Mutating an antibody Fv against a KTSC domain protein

The starting design was an antibody Fv set against the strands and loops of a KTSC domain-containing protein from Terriglobia.

Target: MQRLDLHSTSLRTVAYQDQRALLELEFRSGAVYRYFGVPAESYQALLRSESKGGYFNSHIRNRFAYAKIYPAGQTPVRDSNS

Starting Fv: VH: QVQLQQSGAELVRPGTSVKISCKASGYTFTTFNMGWVKQRPGHGLEWIGDIAPRAGIANYNEKFKGKATLTADTSSSTAYMQLSSLTSEDSAVYFCATRIRRNSYWGQGTTLTVSS VL: DIQMTQSSSSFSVSLGDRTTITCKASEDLYNNVAWFQQKPGNAPRLLISGASKLQTGVPSRFSGSGSGKDYTLSITSLQTEDVATYYCQQDYLPPFTFGGGTKLEIK

The heavy chain lay along target residues Asn62 to Lys68 and reached Phe36, while the light chain covered Thr9, Ser10, Phe27, Tyr33, Asn57 and Arg61. Both chains met at target Tyr66. Numbering is sequential along each chain. All structures and binding effects here were computed, and none was measured. Each mutant was built on the best design so far, the incumbent, and compared with it.

The first mutation was heavy-chain Arg99Glu, in CDR-H3, where the arginine rested against target Asn62. The predicted effect was strongly negative. No reliable bound arrangement emerged, so the cause was unclear, though a shorter side chain of opposite charge may have disturbed the loop.

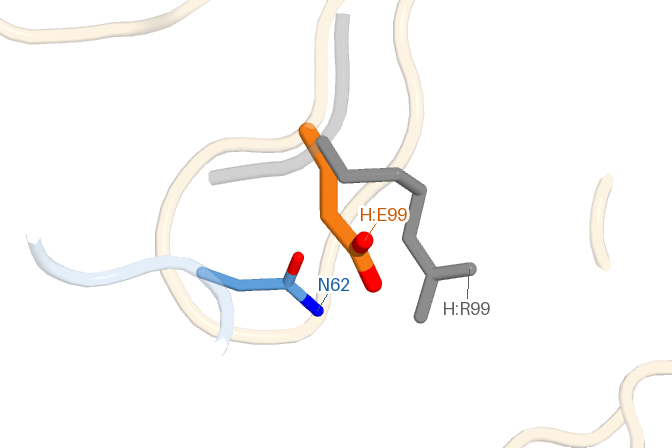
Heavy-chain Arg99Glu overlaid on the incumbent's pose near target Asn62, with the old side chain gray, the new one orange and target residues blue. Throughout, dashed lines are the polar contacts of just the one model drawn; the description keeps to bonds found in a majority of the models.

Light-chain Leu93Ala shortened a CDR-L3 residue that lay against target Phe27 and Tyr33. It was predicted to be very damaging, and the complex could not be modelled with confidence. A methyl group was probably too small to cover those aromatic rings.

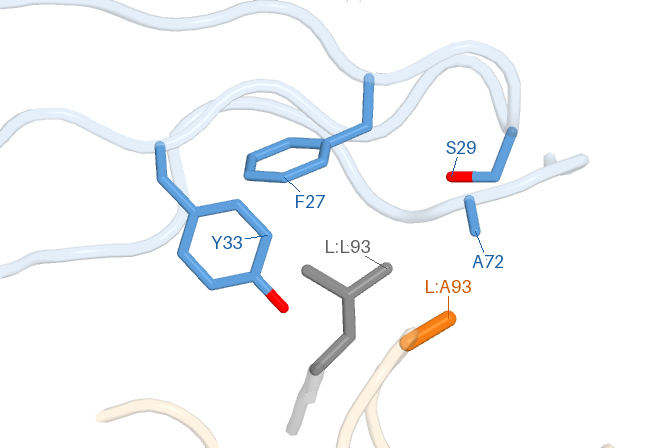
Light-chain Leu93Ala with target Phe27, Ser29, Tyr33 and Ala72.

Heavy-chain Phe32Arg/Ile100Leu replaced a CDR-H1 ring that contacted target Asn62 and Arg63, along with an isoleucine that only grazed Asn62. This mutant scored far below the incumbent and had no dependable pose. Putting a positive charge beside Arg63 was a plausible cause, but the two mutations were not separated.

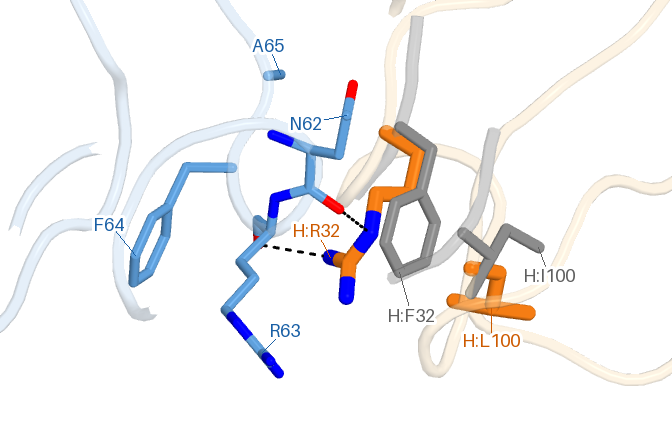
Heavy-chain Phe32Arg/Ile100Leu beside target residues Asn62 to Ala65.

In heavy-chain Ala55Glu/Arg101Gly, the alanine had touched target Phe36, while the arginine had leaned on Arg63 and hydrogen-bonded to Asn62 through its backbone. Predicted affinity increased greatly, and this became the incumbent. Glu55 still met Phe36, and Gly101 kept the backbone bonds while giving up the Arg63 contact. Removing an arginine from beside another may have relieved repulsion, and glycine may have let the loop settle, but neither mutation could be credited alone.

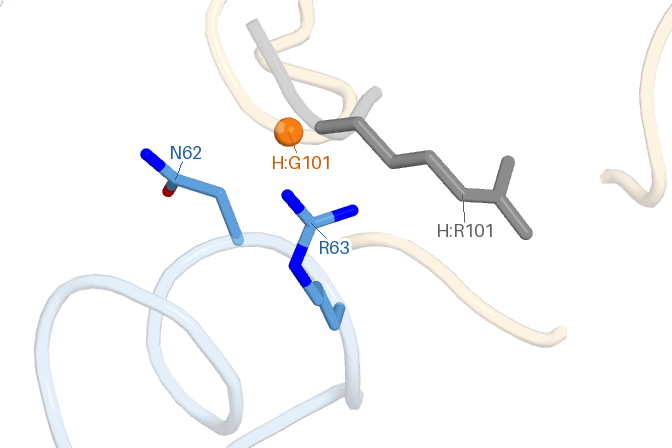
Heavy-chain Arg101Gly with target Asn62 and Arg63.

Light-chain Tyr30Gln/Tyr92Asp removed two rings, the first lying over target Thr9 and Ser10, the second against Phe27 with its backbone bonded to Arg61. The pair scored far below the incumbent. Gln30 touched Ser10 and bonded to its backbone, and Asp92 kept the Arg61 bond, but the Thr9 and Phe27 contacts disappeared. The pose shifted too: heavy-chain Asn33 traded its bond to the Tyr66 backbone for bonds to Asn62 and Phe64, and heavy-chain Thr31 and Phe32 lost their holds on Ala65 and Asn62. Smaller polar side chains apparently could not replace the aromatic surface.

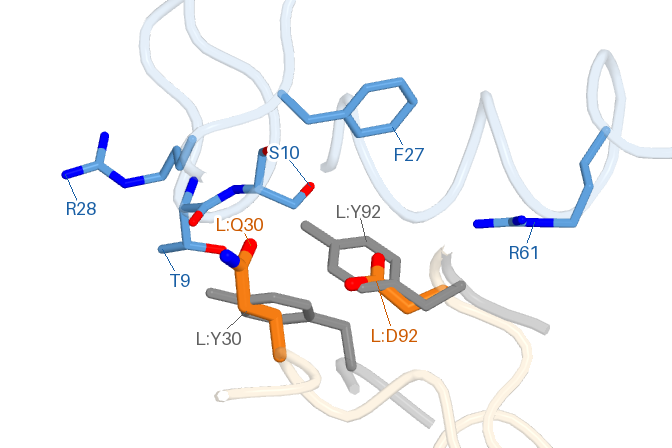
Light-chain Tyr30Gln/Tyr92Asp with target Thr9, Ser10, Phe27, Arg28 and Arg61.

Heavy-chain Thr31Lys changed a residue that made a backbone-to-backbone hydrogen bond with target Ala65. Predicted affinity decreased sharply. That bond survived, and light-chain Asn32 even gained one to target Asn57, so the contacts did not explain the drop. Repulsion from nearby target Arg63 was one possibility.

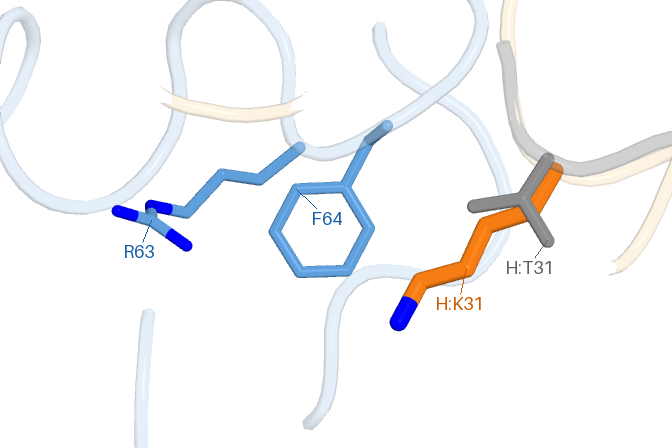
Heavy-chain Thr31Lys near target Arg63 and Phe64.

Light-chain Asp91Asn neutralized a residue whose backbone bonded to target Arg61. The predicted effect was negative. The bond remained, but the Fv shifted, breaking the heavy-chain contacts of Thr31 with Ala65, Phe32 with Asn62, and Asn33 with the Tyr66 backbone. The aspartate may have helped indirectly, by organizing the binder's loops.

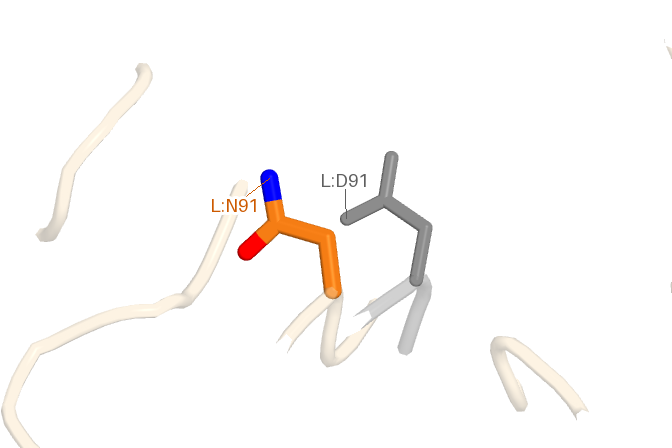
Light-chain Asp91Asn, with no target residue close enough to be drawn.

Heavy-chain Asn59Ile altered a CDR-H2 residue that touched target Ala67 and hydrogen-bonded to the Lys68 backbone. The mutant scored far below the incumbent, with no convincing placement on the target. Isoleucine's side chain cannot make that bond and may have crowded a polar strand edge.

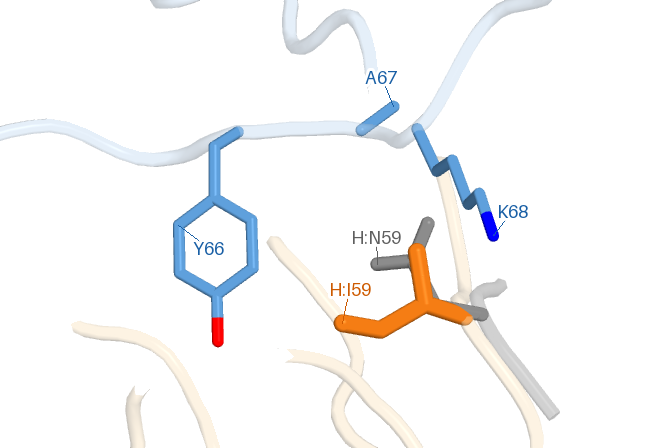
Heavy-chain Asn59Ile overlaid on the incumbent's pose beside target Tyr66, Ala67 and Lys68.

The next mutant, Arg99Glu/Asp91Asn, combined the heavy-chain mutation facing target Asn62 with the light-chain one at the backbone bond to Arg61. Together they were predicted to be very damaging. This time Glu99 touched and hydrogen-bonded to Asn62, and Asn91 kept its bond. The contacts therefore offered no explanation, although each mutation had also fared poorly alone.

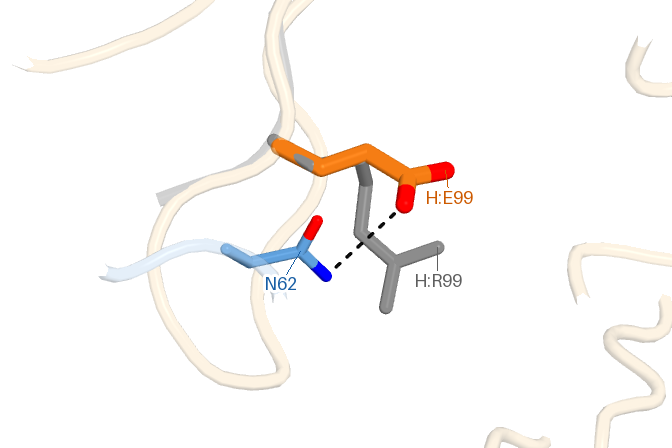
Heavy-chain Arg99Glu, from the double mutant, beside target Asn62.

Heavy-chain Phe32His/Asn33Trp changed the ring against target Asn62 and Arg63, plus the asparagine that touched Ala65 and Tyr66 and bonded to the Tyr66 backbone. Predicted affinity fell steeply, and no trustworthy pose was found. Tryptophan may have been too bulky for that space, though the more polar histidine could also have contributed.

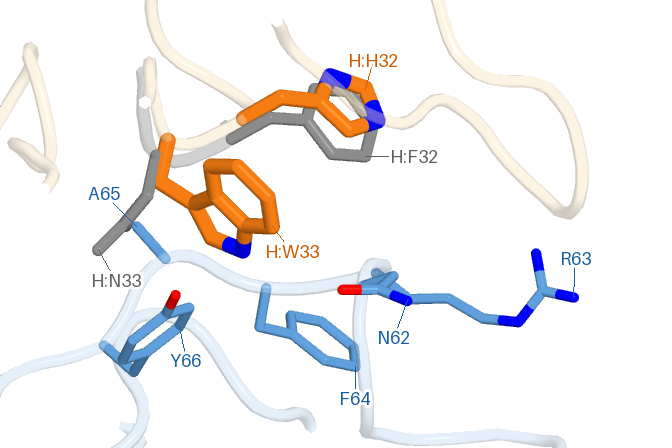
Heavy-chain Phe32His/Asn33Trp overlaid on the incumbent's pose along target residues Asn62 to Tyr66.

Heavy-chain Asp50Glu/Asn59Asp lengthened the acid that touched and hydrogen-bonded to target Tyr66, and put a charge on the residue contacting Ala67 and the Lys68 backbone. It scored below the incumbent. Glu50 kept the Tyr66 interactions, while Asp59 formed a salt bridge with Lys68 but lost the backbone bond and the Ala67 contact. Unlike an amide, a carboxylate cannot donate a hydrogen bond, and the salt bridge may have been poor compensation. The extra length of Glu50 could also have mattered.

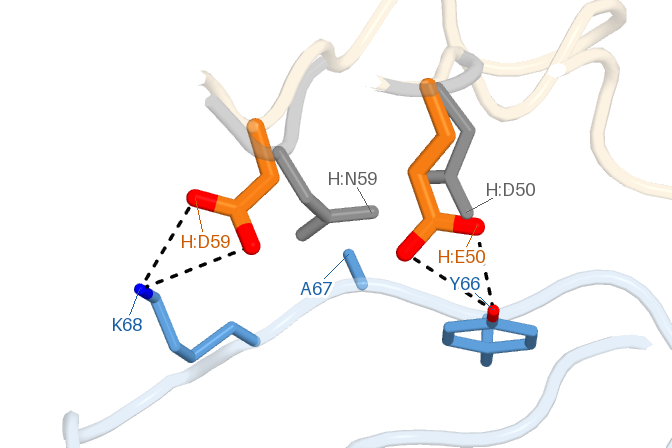
Heavy-chain Asp50Glu/Asn59Asp with target Tyr66, Ala67 and Lys68.

Heavy-chain Asp50Asn kept the size of that Tyr66 partner and removed its charge. The predicted effect was strongly negative. Asn50 still bonded to Tyr66 but no longer sat snugly against it. As the pose moved, heavy-chain Asn33 lost its packing with Tyr66, Ile57 left Ala67, and Asn59 lost its bond to Lys68. A carboxylate, the stronger acceptor, probably anchored the tyrosine better.

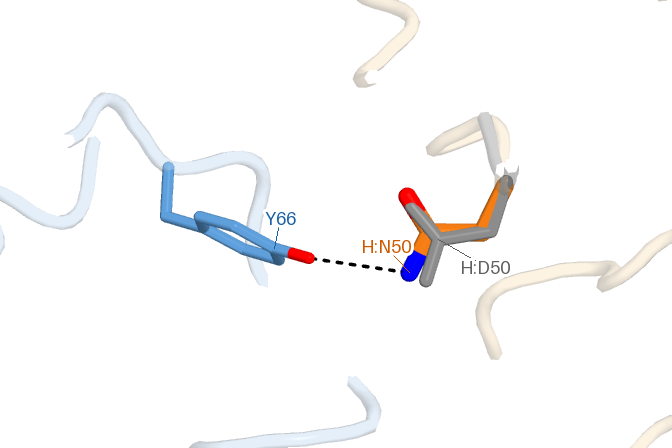
Heavy-chain Asp50Asn at target Tyr66, with the old binder overlaid on the new pose.

Heavy-chain Asp50Leu put a hydrocarbon side chain in place of the same Tyr66-bonding acid. It too scored far below the incumbent, and its position on the target was uncertain. Leucine likely left the tyrosine hydroxyl without a partner.

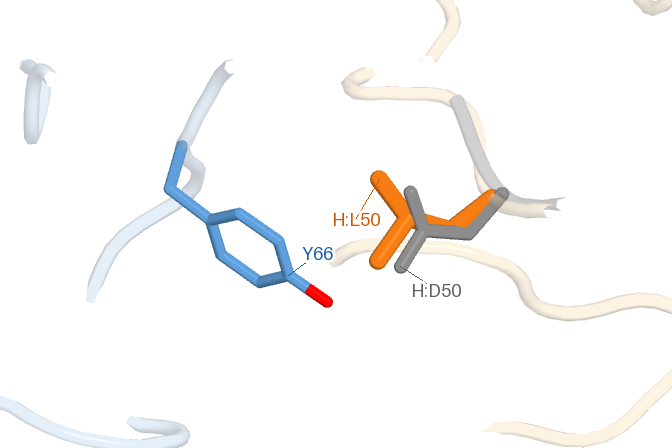
Heavy-chain Asp50Leu overlaid on the incumbent's pose at target Tyr66.

Light-chain Pro94Leu replaced a CDR-L3 proline that, in the incumbent, rested against target Tyr33. The mutation was predicted to be advantageous and was carried forward. Leu94 contacted Tyr33, Tyr66 and Lys68, and its backbone hydrogen-bonded to Tyr33 and Lys68. Leucine reaches farther than proline and frees the backbone, which probably let the loop fit this partly aromatic patch more closely.

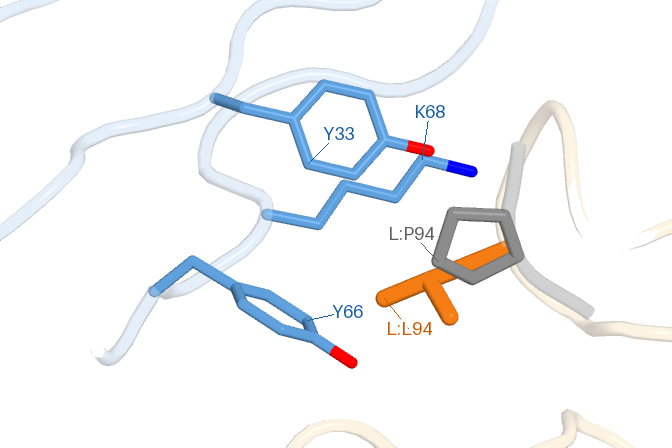
Light-chain Pro94Leu among target Tyr33, Tyr66 and Lys68.

Heavy-chain Glu55Ile swapped the glutamate lying against target Phe36 for a branched hydrophobic residue. Predicted affinity decreased. Ile55 still touched Phe36, so the contacts left the reason open, though glutamate's charge or flexibility may have suited the site better.

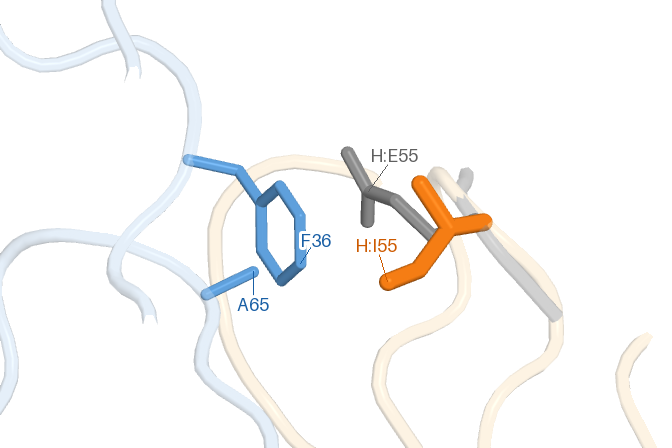
Heavy-chain Glu55Ile with target Phe36 and Ala65.

The best design overall carried heavy-chain Ala55Glu/Arg101Gly and light-chain Pro94Leu. It scored far above the start, with a confidently predicted interface.

Final Fv: VH: QVQLQQSGAELVRPGTSVKISCKASGYTFTTFNMGWVKQRPGHGLEWIGDIAPREGIANYNEKFKGKATLTADTSSSTAYMQLSSLTSEDSAVYFCATRIGRNSYWGQGTTLTVSS VL: DIQMTQSSSSFSVSLGDRTTITCKASEDLYNNVAWFQQKPGNAPRLLISGASKLQTGVPSRFSGSGSGKDYTLSITSLQTEDVATYYCQQDYLLPFTFGGGTKLEIK

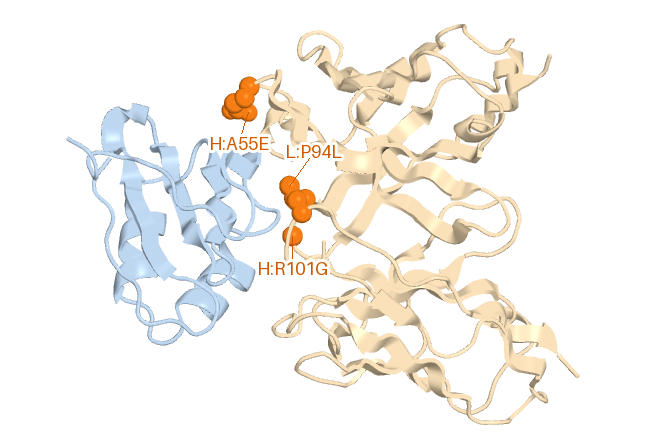
The final complex, with the target pale blue, the binder pale orange and the side chains that differ from the start as orange spheres.

For this target, the predictions favored a close hydrogen-bonded fit along Arg61 to Lys68, flanked by hydrophobic cover. On the heavy chain, that meant Asp50 at target Tyr66, with the small amides Asn33 and Asn59 bonding to the target backbone. Thr31, Phe32 and Arg99 were best retained around Asn62 to Ala65. Gly101, which bonded through its backbone alone, was favored together with Glu55 beside Phe36.

On the light chain, the predictions favored leucines at 93 and 94 over target Phe27, Tyr33 and Tyr66, the Tyr30 and Tyr92 pair against Thr9, Ser10 and Phe27, and an acid at 91. They argued against shrinking this hydrophobic cover, neutralizing either aspartate, putting bulky or greasy residues in the polar positions, or adding positive charge near target Arg63. Negative charge was no general remedy, and a new hydrogen bond or salt bridge did not by itself raise predicted affinity.